Side-chain replacements in a minibinder against a Tenacibaculum thioredoxin family protein

The starting design is a helical minibinder of 66 residues, modelled with its second helix lying across a thioredoxin family protein from Tenacibaculum and its third helix alongside. All structures here are computed, and every change in binding is a prediction rather than a measurement.

Target sequence: MKNIILTLFFFISTFLNAQKANGIIWHDNIEVSVKRALKENKQVLVYFSGSDWCKPCMELKTKVFDSTFFKKEVENKYVLVNIDFVLDRKKLTKEHLEYIEKSAEKYNEKGAFPLVIILSKKGKVIQSIDGYKSETAEYYVNTYLK

Starting design: QSEEKLALIKALKKIAEELKGNPDGRRVRWMVIIIIQALEQNPDDDEEVDEQIIEFLEELEEELKQ

Structure prediction before any mutation:
Amino acid sequence: MKNIILTLFFFISTFLNAQKANGIIWHDNIEVSVKRALKENKQVLVYFSGSDWCKPCMELKTKVFDSTFFKKEVENKYVLVNIDFVLDRKKLTKEHLEYIEKSAEKYNEKGAFPLVIILSKKGKVIQSIDGYKSETAEYYVNTYLK
Amino acid sequence: QSEEKLALIKALKKIAEELKGNPDGRRVRWMVIIIIQALEQNPDDDEEVDEQIIEFLEELEEELKQ
């Protein structure tokens, strides 16, 4: 009885760790991600969002970024960055709040949400996708991200 | 919400434009931009989002006192 409980607990812990290692990762720093993209021979996808107020951002995330199709198609092409302008600012440190404002001043001057920007591995803007028109994941990736 | 909301958005856009390129106004400018976007993206007046916007406006008022 005691041995079965310990075995199940160990199995659950191991299983949870494997799931985290297989998840898609969104970073929160553009400059660090450009350096990573250079090392990995990738581009950078920067996603400007408002996760607690921006309805088209939520739809883009649910229909595209959370899809299996998106994850499979982009994991070897892009380092992913999310710059999230939450209304609930208690979730942010003062330092990070300043960072997202400065980043948006450089890359999202118009203040569009959602905005998706593709940077080269040298940090040059090569594409900008303003808004979300309820595209499917397949259409979005094949039209804008290839 | 209809005419009053559009007038508010227009006034906020003018403020955001006036603060453009001012490092001392950066915080306020981005708070104003977020409010504009939240108002424009919620034409059906979702009460939960409206409450979040009101709380954010209170934070903006505190920023303006500094």

Along helix 2, binder residues W30, I33, I34, Q37 and A38 cover a largely nonpolar surface formed by the target's W53, F85, L87, G111 and F113. At one end, the binder's R26 and R27 form salt bridges with the target's E105 and E101. At the other, the binder's Q41 rests on the target's C54 and P56. From helix 3, binder residues Q52 and F56 lean on the target's L87.

The first mutant carries I33->L in helix 2, where the isoleucine sits against the target's G111. In the presence of this replacement, predicted binding appears greatly diminished. The leucine only grazes target residues E109, K110 and G111, although the binder's W30 gains a contact with the target's N108. Glycine leaves the target's backbone exposed, and isoleucine, which branches closer to its own backbone than leucine does, probably fits that surface better. The starting design remains the parent sequence.

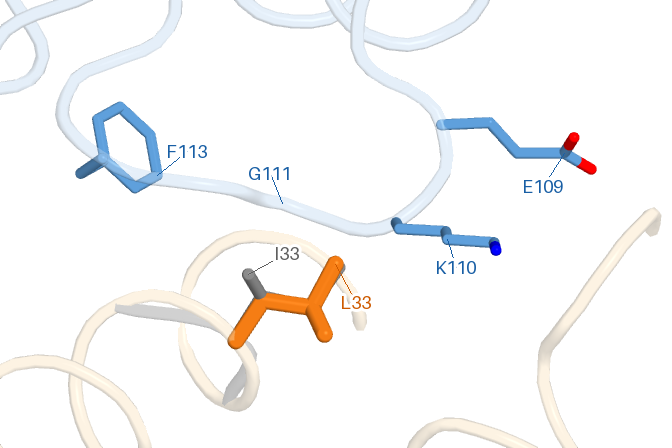
I33->L near target residues E109, K110, G111 and F113, with the old side chain in gray, the new one in orange and the target's residues in blue. Here and below, any dashes link polar atoms that lie close in one sampled model; the text follows the consensus of the predictions, so the two can differ.

Q41->N and Q52->N each shorten an amide side chain. The binder's Q41 touches the target's C54 and P56 and hydrogen-bonds to the backbone of F113, while Q52 lies against the target's L87. The resulting binder is predicted to be about as tight as the parent sequence. N41 gives up C54 but keeps P56 and the hydrogen bond, and N52 trades L87 for a hydrogen bond to the backbone of the target's D52. These and other small shifts may cancel out, and the pair is not kept.

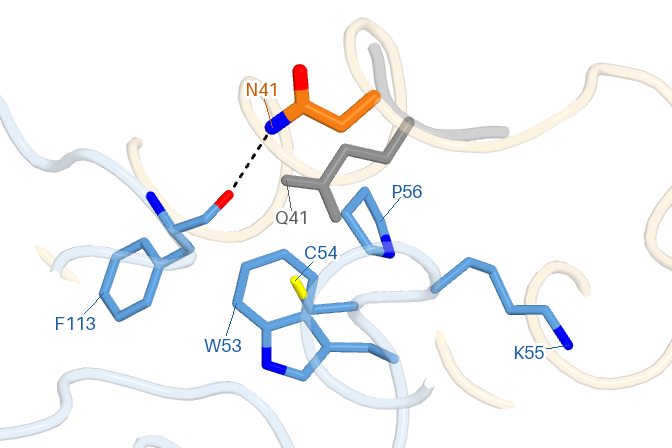
Q41->N beside target residues W53, C54, K55, P56 and F113.

Next, W30->T and F56->E replace two aromatic residues. W30 spans the target's F85, E101, A104, G111 and F113, and F56 rests on the target's L87 and R89. This mutant's computed binding underperforms the parent sequence. The threonine reaches only F85 and E101, and the glutamate, though still on L87, brings a negative charge near the target's D88. Lost nonpolar surface and charge repulsion are both plausible causes, but this mutant cannot separate them. Both replacements are dropped.

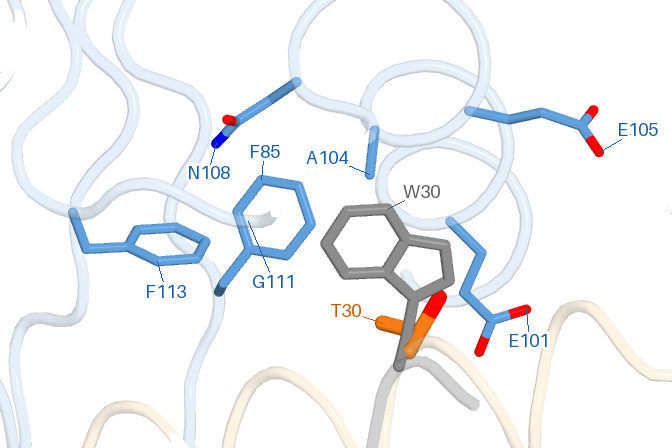
W30->T with target residues including F85, E101, A104, G111 and F113.

N42->M changes a loop residue after helix 2 that only brushes the target's K55. In this mutant, the modelled association with the target is stronger than in the parent sequence. The contacts do not explain why: the methionine has no lasting contact with the target, the binder's I34 leaves the target's L87, and the binder's D46 loses its salt bridge to K55. An effect on the binder's own loop is possible. N42->M is carried forward into the parent sequence.

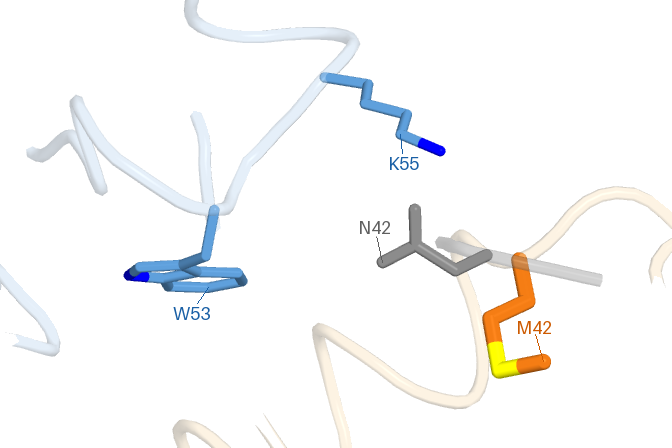
N42->M near target residues W53 and K55.

R27->T and Q37->N both fall in helix 2. R27 touches the target's L97 and forms a salt bridge with E101, but also lies near the positively charged R89. Q37 rests on the target's W53 and F113 and hydrogen-bonds to the F113 backbone. With both introduced, the predicted verdict for binding is improvement. T27 hydrogen-bonds to E101, and the neighboring binder residue R26 gains a salt bridge to the target's E98. N37 keeps both aromatic contacts and moves its hydrogen bond to the backbone of the target's G111. Relief of repulsion and a better-placed amide could each contribute, so neither gets sole credit. Both join M42 in the parent sequence.

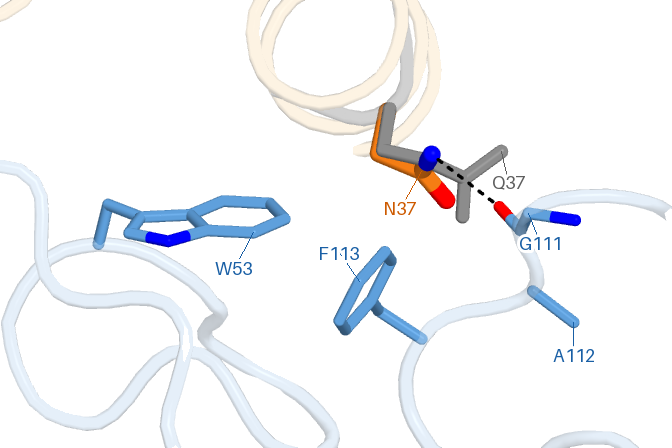
Q37->N beside target residues W53, G111, A112 and F113.

F56->K replaces the helix 3 ring that, in the current parent sequence, lies on the target's L87. The prediction classes this mutant as affinity-reducing. The lysine still touches L87 and even adds a hydrogen bond to its backbone. A flexible, charged chain is probably a poorer cover for leucine than an aromatic ring, which would also fit the earlier result with glutamate here. F56 stays.

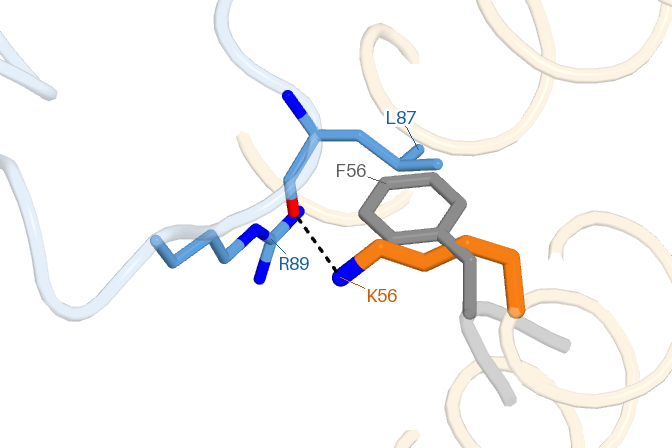
F56->K near target residues L87 and R89.

I9->V in helix 1 and L60->R in helix 3 alter residues with no persistent target contact. With these replacements, predicted binding appears sharply diminished. V9 stays away from the target, and R60 only skims the target's L87 and R89. Elsewhere, the binder's K20 loses its salt bridge to the target's E109, and the binder's M31 leaves R89. Such scattered losses suggest disturbed packing among the binder's helices, which either replacement could cause. Neither is kept.

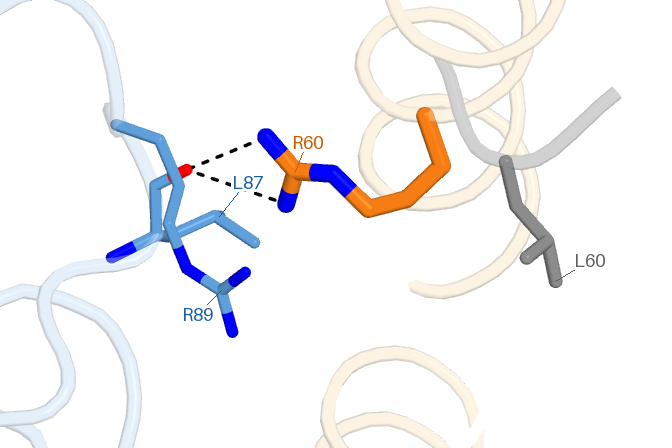
L60->R near target residues L87 and R89.

Another mutant combines I34->V with Q52->R. In the parent sequence, I34 touches the target's W53 and F85, while Q52 touches the target's L87 and hydrogen-bonds to the D52 backbone. The result is predicted to bind about as tightly as the parent sequence. Valine retains both aromatic neighbors, and arginine keeps the hydrogen bond but leaves L87. A salt bridge forms between the binder's E55 and the target's K90, while the one between the binder's R26 and the target's E98 disappears. The exchanges seem to balance, and the parent sequence is unchanged.

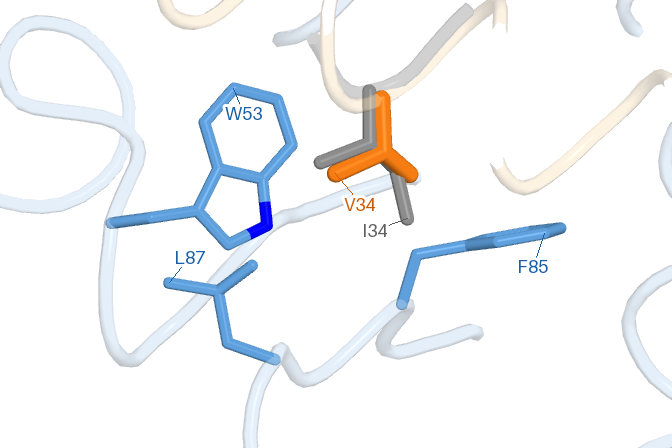
I34->V with target residues W53, F85 and L87.

M31->L alters the helix 2 residue that lies against the target's R89. Its predicted binding falls short of the parent sequence. Leucine also touches R89, and the binder's F56 gains a contact with the target's W53, so the contacts offer no clear explanation. Methionine's unbranched, flexible chain may simply conform better to the long arginine side chain. M31 is retained.

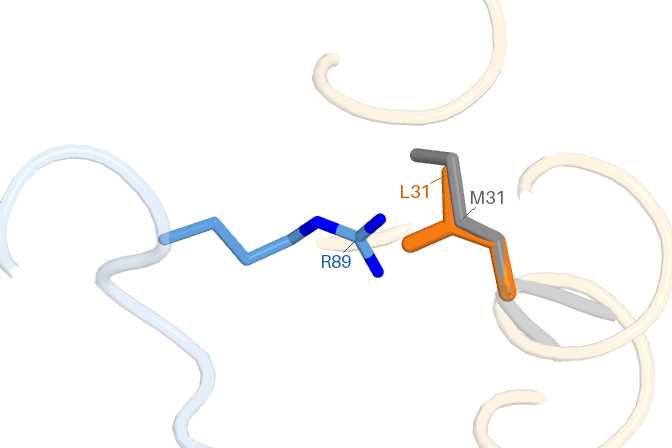
M31->L beside the target's R89.

F56->K and L60->R together put two positive charges on helix 3, replacing the ring on the target's L87 and a leucine with no regular target contact. The modelled association is much weaker than in the parent sequence. Neither new side chain holds a contact with the target, and the binder's M31 and A38 part from the target's R89 and W53, respectively. The loss exceeds that of F56->K alone, which suggests that the arginine adds damage of its own. The pair is discarded.

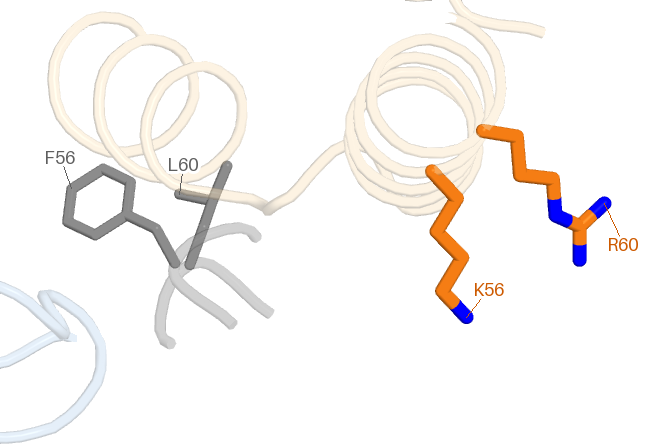
F56->K and L60->R, with the old binder laid onto the new pose and no target residue close enough to be drawn.

W30->H substitutes a smaller ring for the tryptophan, which in the parent sequence contacts the target's F85, E101, A104, E105, G111 and F113. The computed verdict for binding is severe impairment. Histidine keeps F85 and E101 and hydrogen-bonds to the E101 backbone, but it reaches none of the others. As with threonine, a smaller and more polar side chain apparently leaves much of this site unfilled, and a hydrogen bond does not compensate. W30 stays.

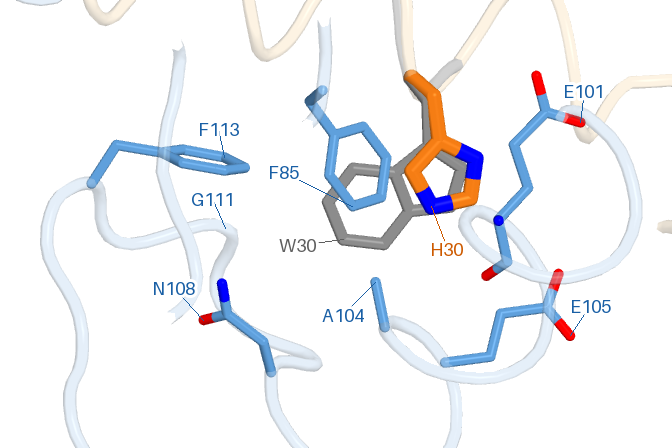
W30->H with target residues including F85, E101, A104, E105, G111 and F113.

R26->E reverses the charge of a helix 2 residue that forms salt bridges with the target's E98 and E105 and also lies against E101 and K102. This mutant is classed as affinity-reducing in the prediction. The glutamate still touches E101 and E105, but now as a like charge, and the salt bridges are gone. Despite K102, this stretch of target helix is mainly acidic, which likely explains the preference for arginine. The replacement is dropped.

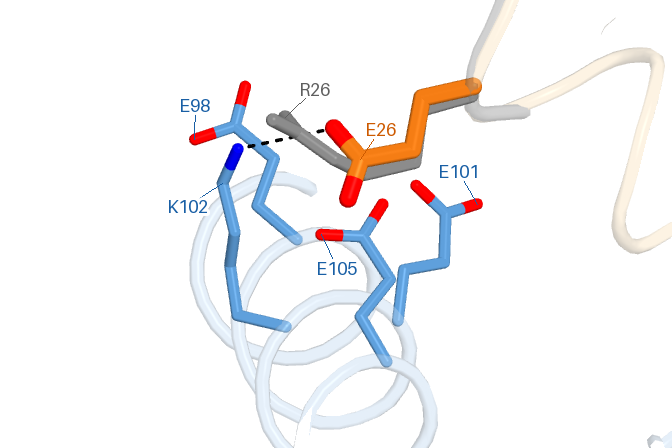
R26->E facing target residues E98, E101, K102 and E105.

L60->R now appears alone, replacing the helix 3 leucine that has no sustained contact with the target. In its presence, predicted binding appears greatly diminished. The arginine makes no lasting target contact either, yet the binder's M31 again leaves the target's R89, and the binder's A38 leaves the target's W53. This replacement is therefore enough to produce a large loss like those of the two earlier pairs containing it. L60 probably belongs to the hydrophobic packing that positions helix 2, where a charge would be hard to accommodate, and it is retained.

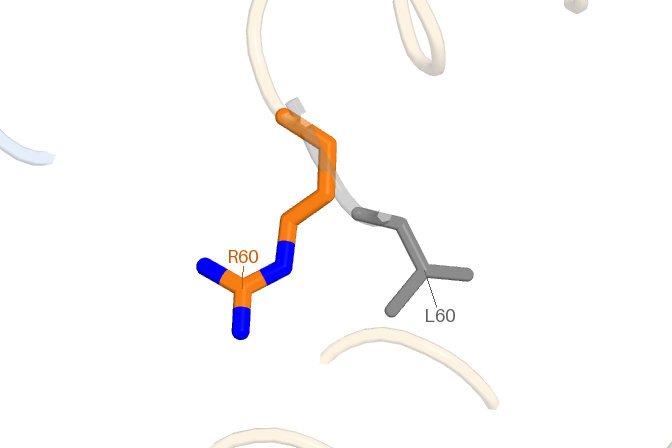
L60->R, with the old binder laid onto the new pose and no target residue near enough to be drawn.

N37->S shortens the residue that rests on the target's W53 and F113 and hydrogen-bonds to the G111 backbone. The resulting binder is predicted to be far looser than the parent sequence. Serine touches only W53, losing both F113 and the hydrogen bond. Glutamine and asparagine each reach the target's backbone from this position, so serine is probably too short for the job. N37 stays.

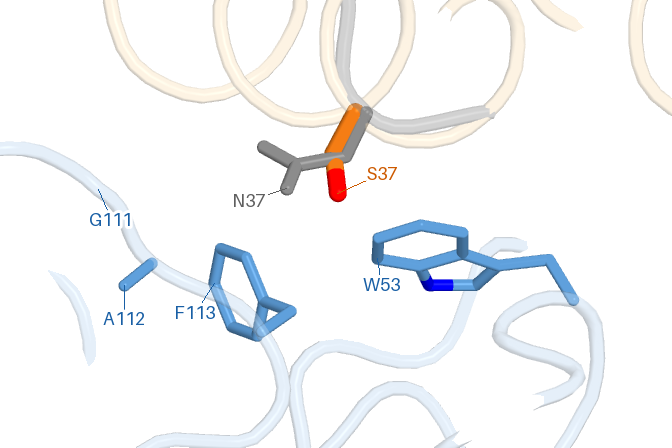
N37->S beside target residues W53, G111, A112 and F113.

W30->H and L60->R are then combined, replacing the tryptophan spread between the target's F85 and F113 along with the leucine that stays clear of the target. This mutant's computed binding falls far below that of the parent sequence. H30 touches the target's F85, I100 and E101, with hydrogen bonds to E101 and the V86 backbone, while R60 finds no steady partner on the target. The binder's A38 and Q52 lose their target contacts. Each replacement causes a large predicted loss alone, and the new polar contacts evidently do not rescue the pair, which is discarded.

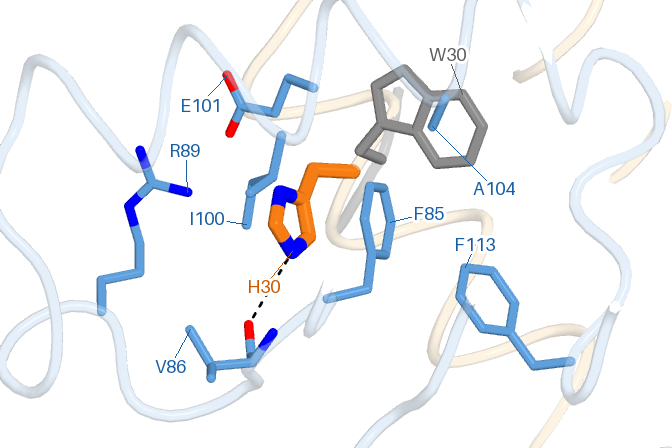
W30->H with target residues including F85, V86, I100, E101 and F113.

M31->L and I34->V alter neighboring turns of helix 2, where M31 meets the target's R89 and I34 meets the target's W53 and F85. The modelled association is weaker than in the parent sequence. Both new residues keep those partners, though the binder's K20 no longer lies against the target's E109, nor the binder's Q52 against L87. The loss resembles that of M31->L alone, making the leucine the likelier cause. Neither replacement is kept.

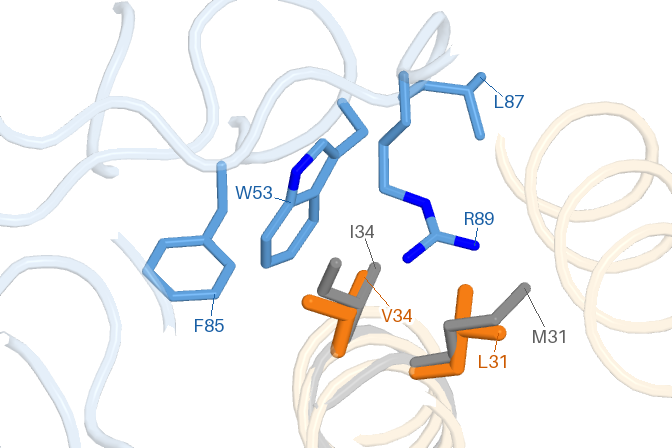
I34->V and M31->L with target residues W53, F85, L87 and R89.

E4->L and I34->V pair a helix 1 position that has no regular target contact with the isoleucine on the target's W53 and F85. With both introduced, the predicted verdict for binding is essentially no change. L4 stays off the target, and V34 again keeps both aromatic contacts. The binder's K20 and R26 lose their salt bridges to the target's E109 and E98, while the binder's E55 gains one to the target's K90. These peripheral pairings seem exchangeable, and valine appears tolerated at 34, although it is never tested alone. The parent sequence stands.

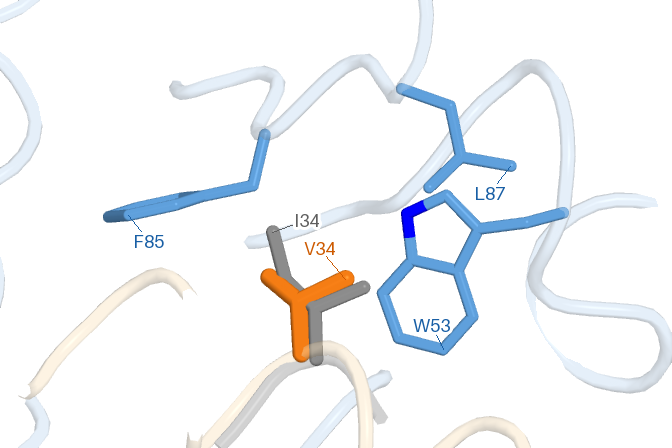
I34->V beside target residues W53, F85 and L87.

The best design overall carries R27->T, Q37->N and N42->M. It is predicted to bind better than the starting design, and its modelled interface is a confident one.

Final design: QSEEKLALIKALKKIAEELKGNPDGRTVRWMVIIIINALEQMPDDDEEVDEQIIEFLEELEEELKQ

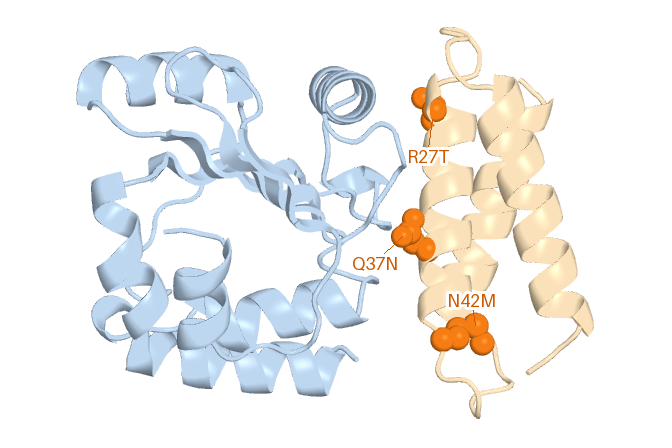
The whole final complex, with the target in pale blue, the binder in pale orange and the side chains that differ from the start as orange spheres.

Against this target, the predictions favor a helix that closely covers the surface around the target's W53, F85, G111 and F113. On the binder, that means a large aromatic tryptophan at 30, isoleucine rather than leucine at 33, and an amide at 37 long enough to reach the target's backbone. They also favor a positive charge at 26 facing the target's acidic helix, methionine at 31 against the target's R89, and phenylalanine at 56 on the target's L87. Threonine at 27 is favored in combination with asparagine at 37, and methionine at 42 helps for reasons the contacts do not reveal.

There appears to be some latitude at binder positions 34, 41 and 52, judging only from paired replacements. The predictions argue against smaller polar residues at 30, serine at 37, a negative charge at 26 and a charged residue at 56. They also strongly favor leucine over arginine at 60, where a residue that hardly meets the target seems to support the helix that does.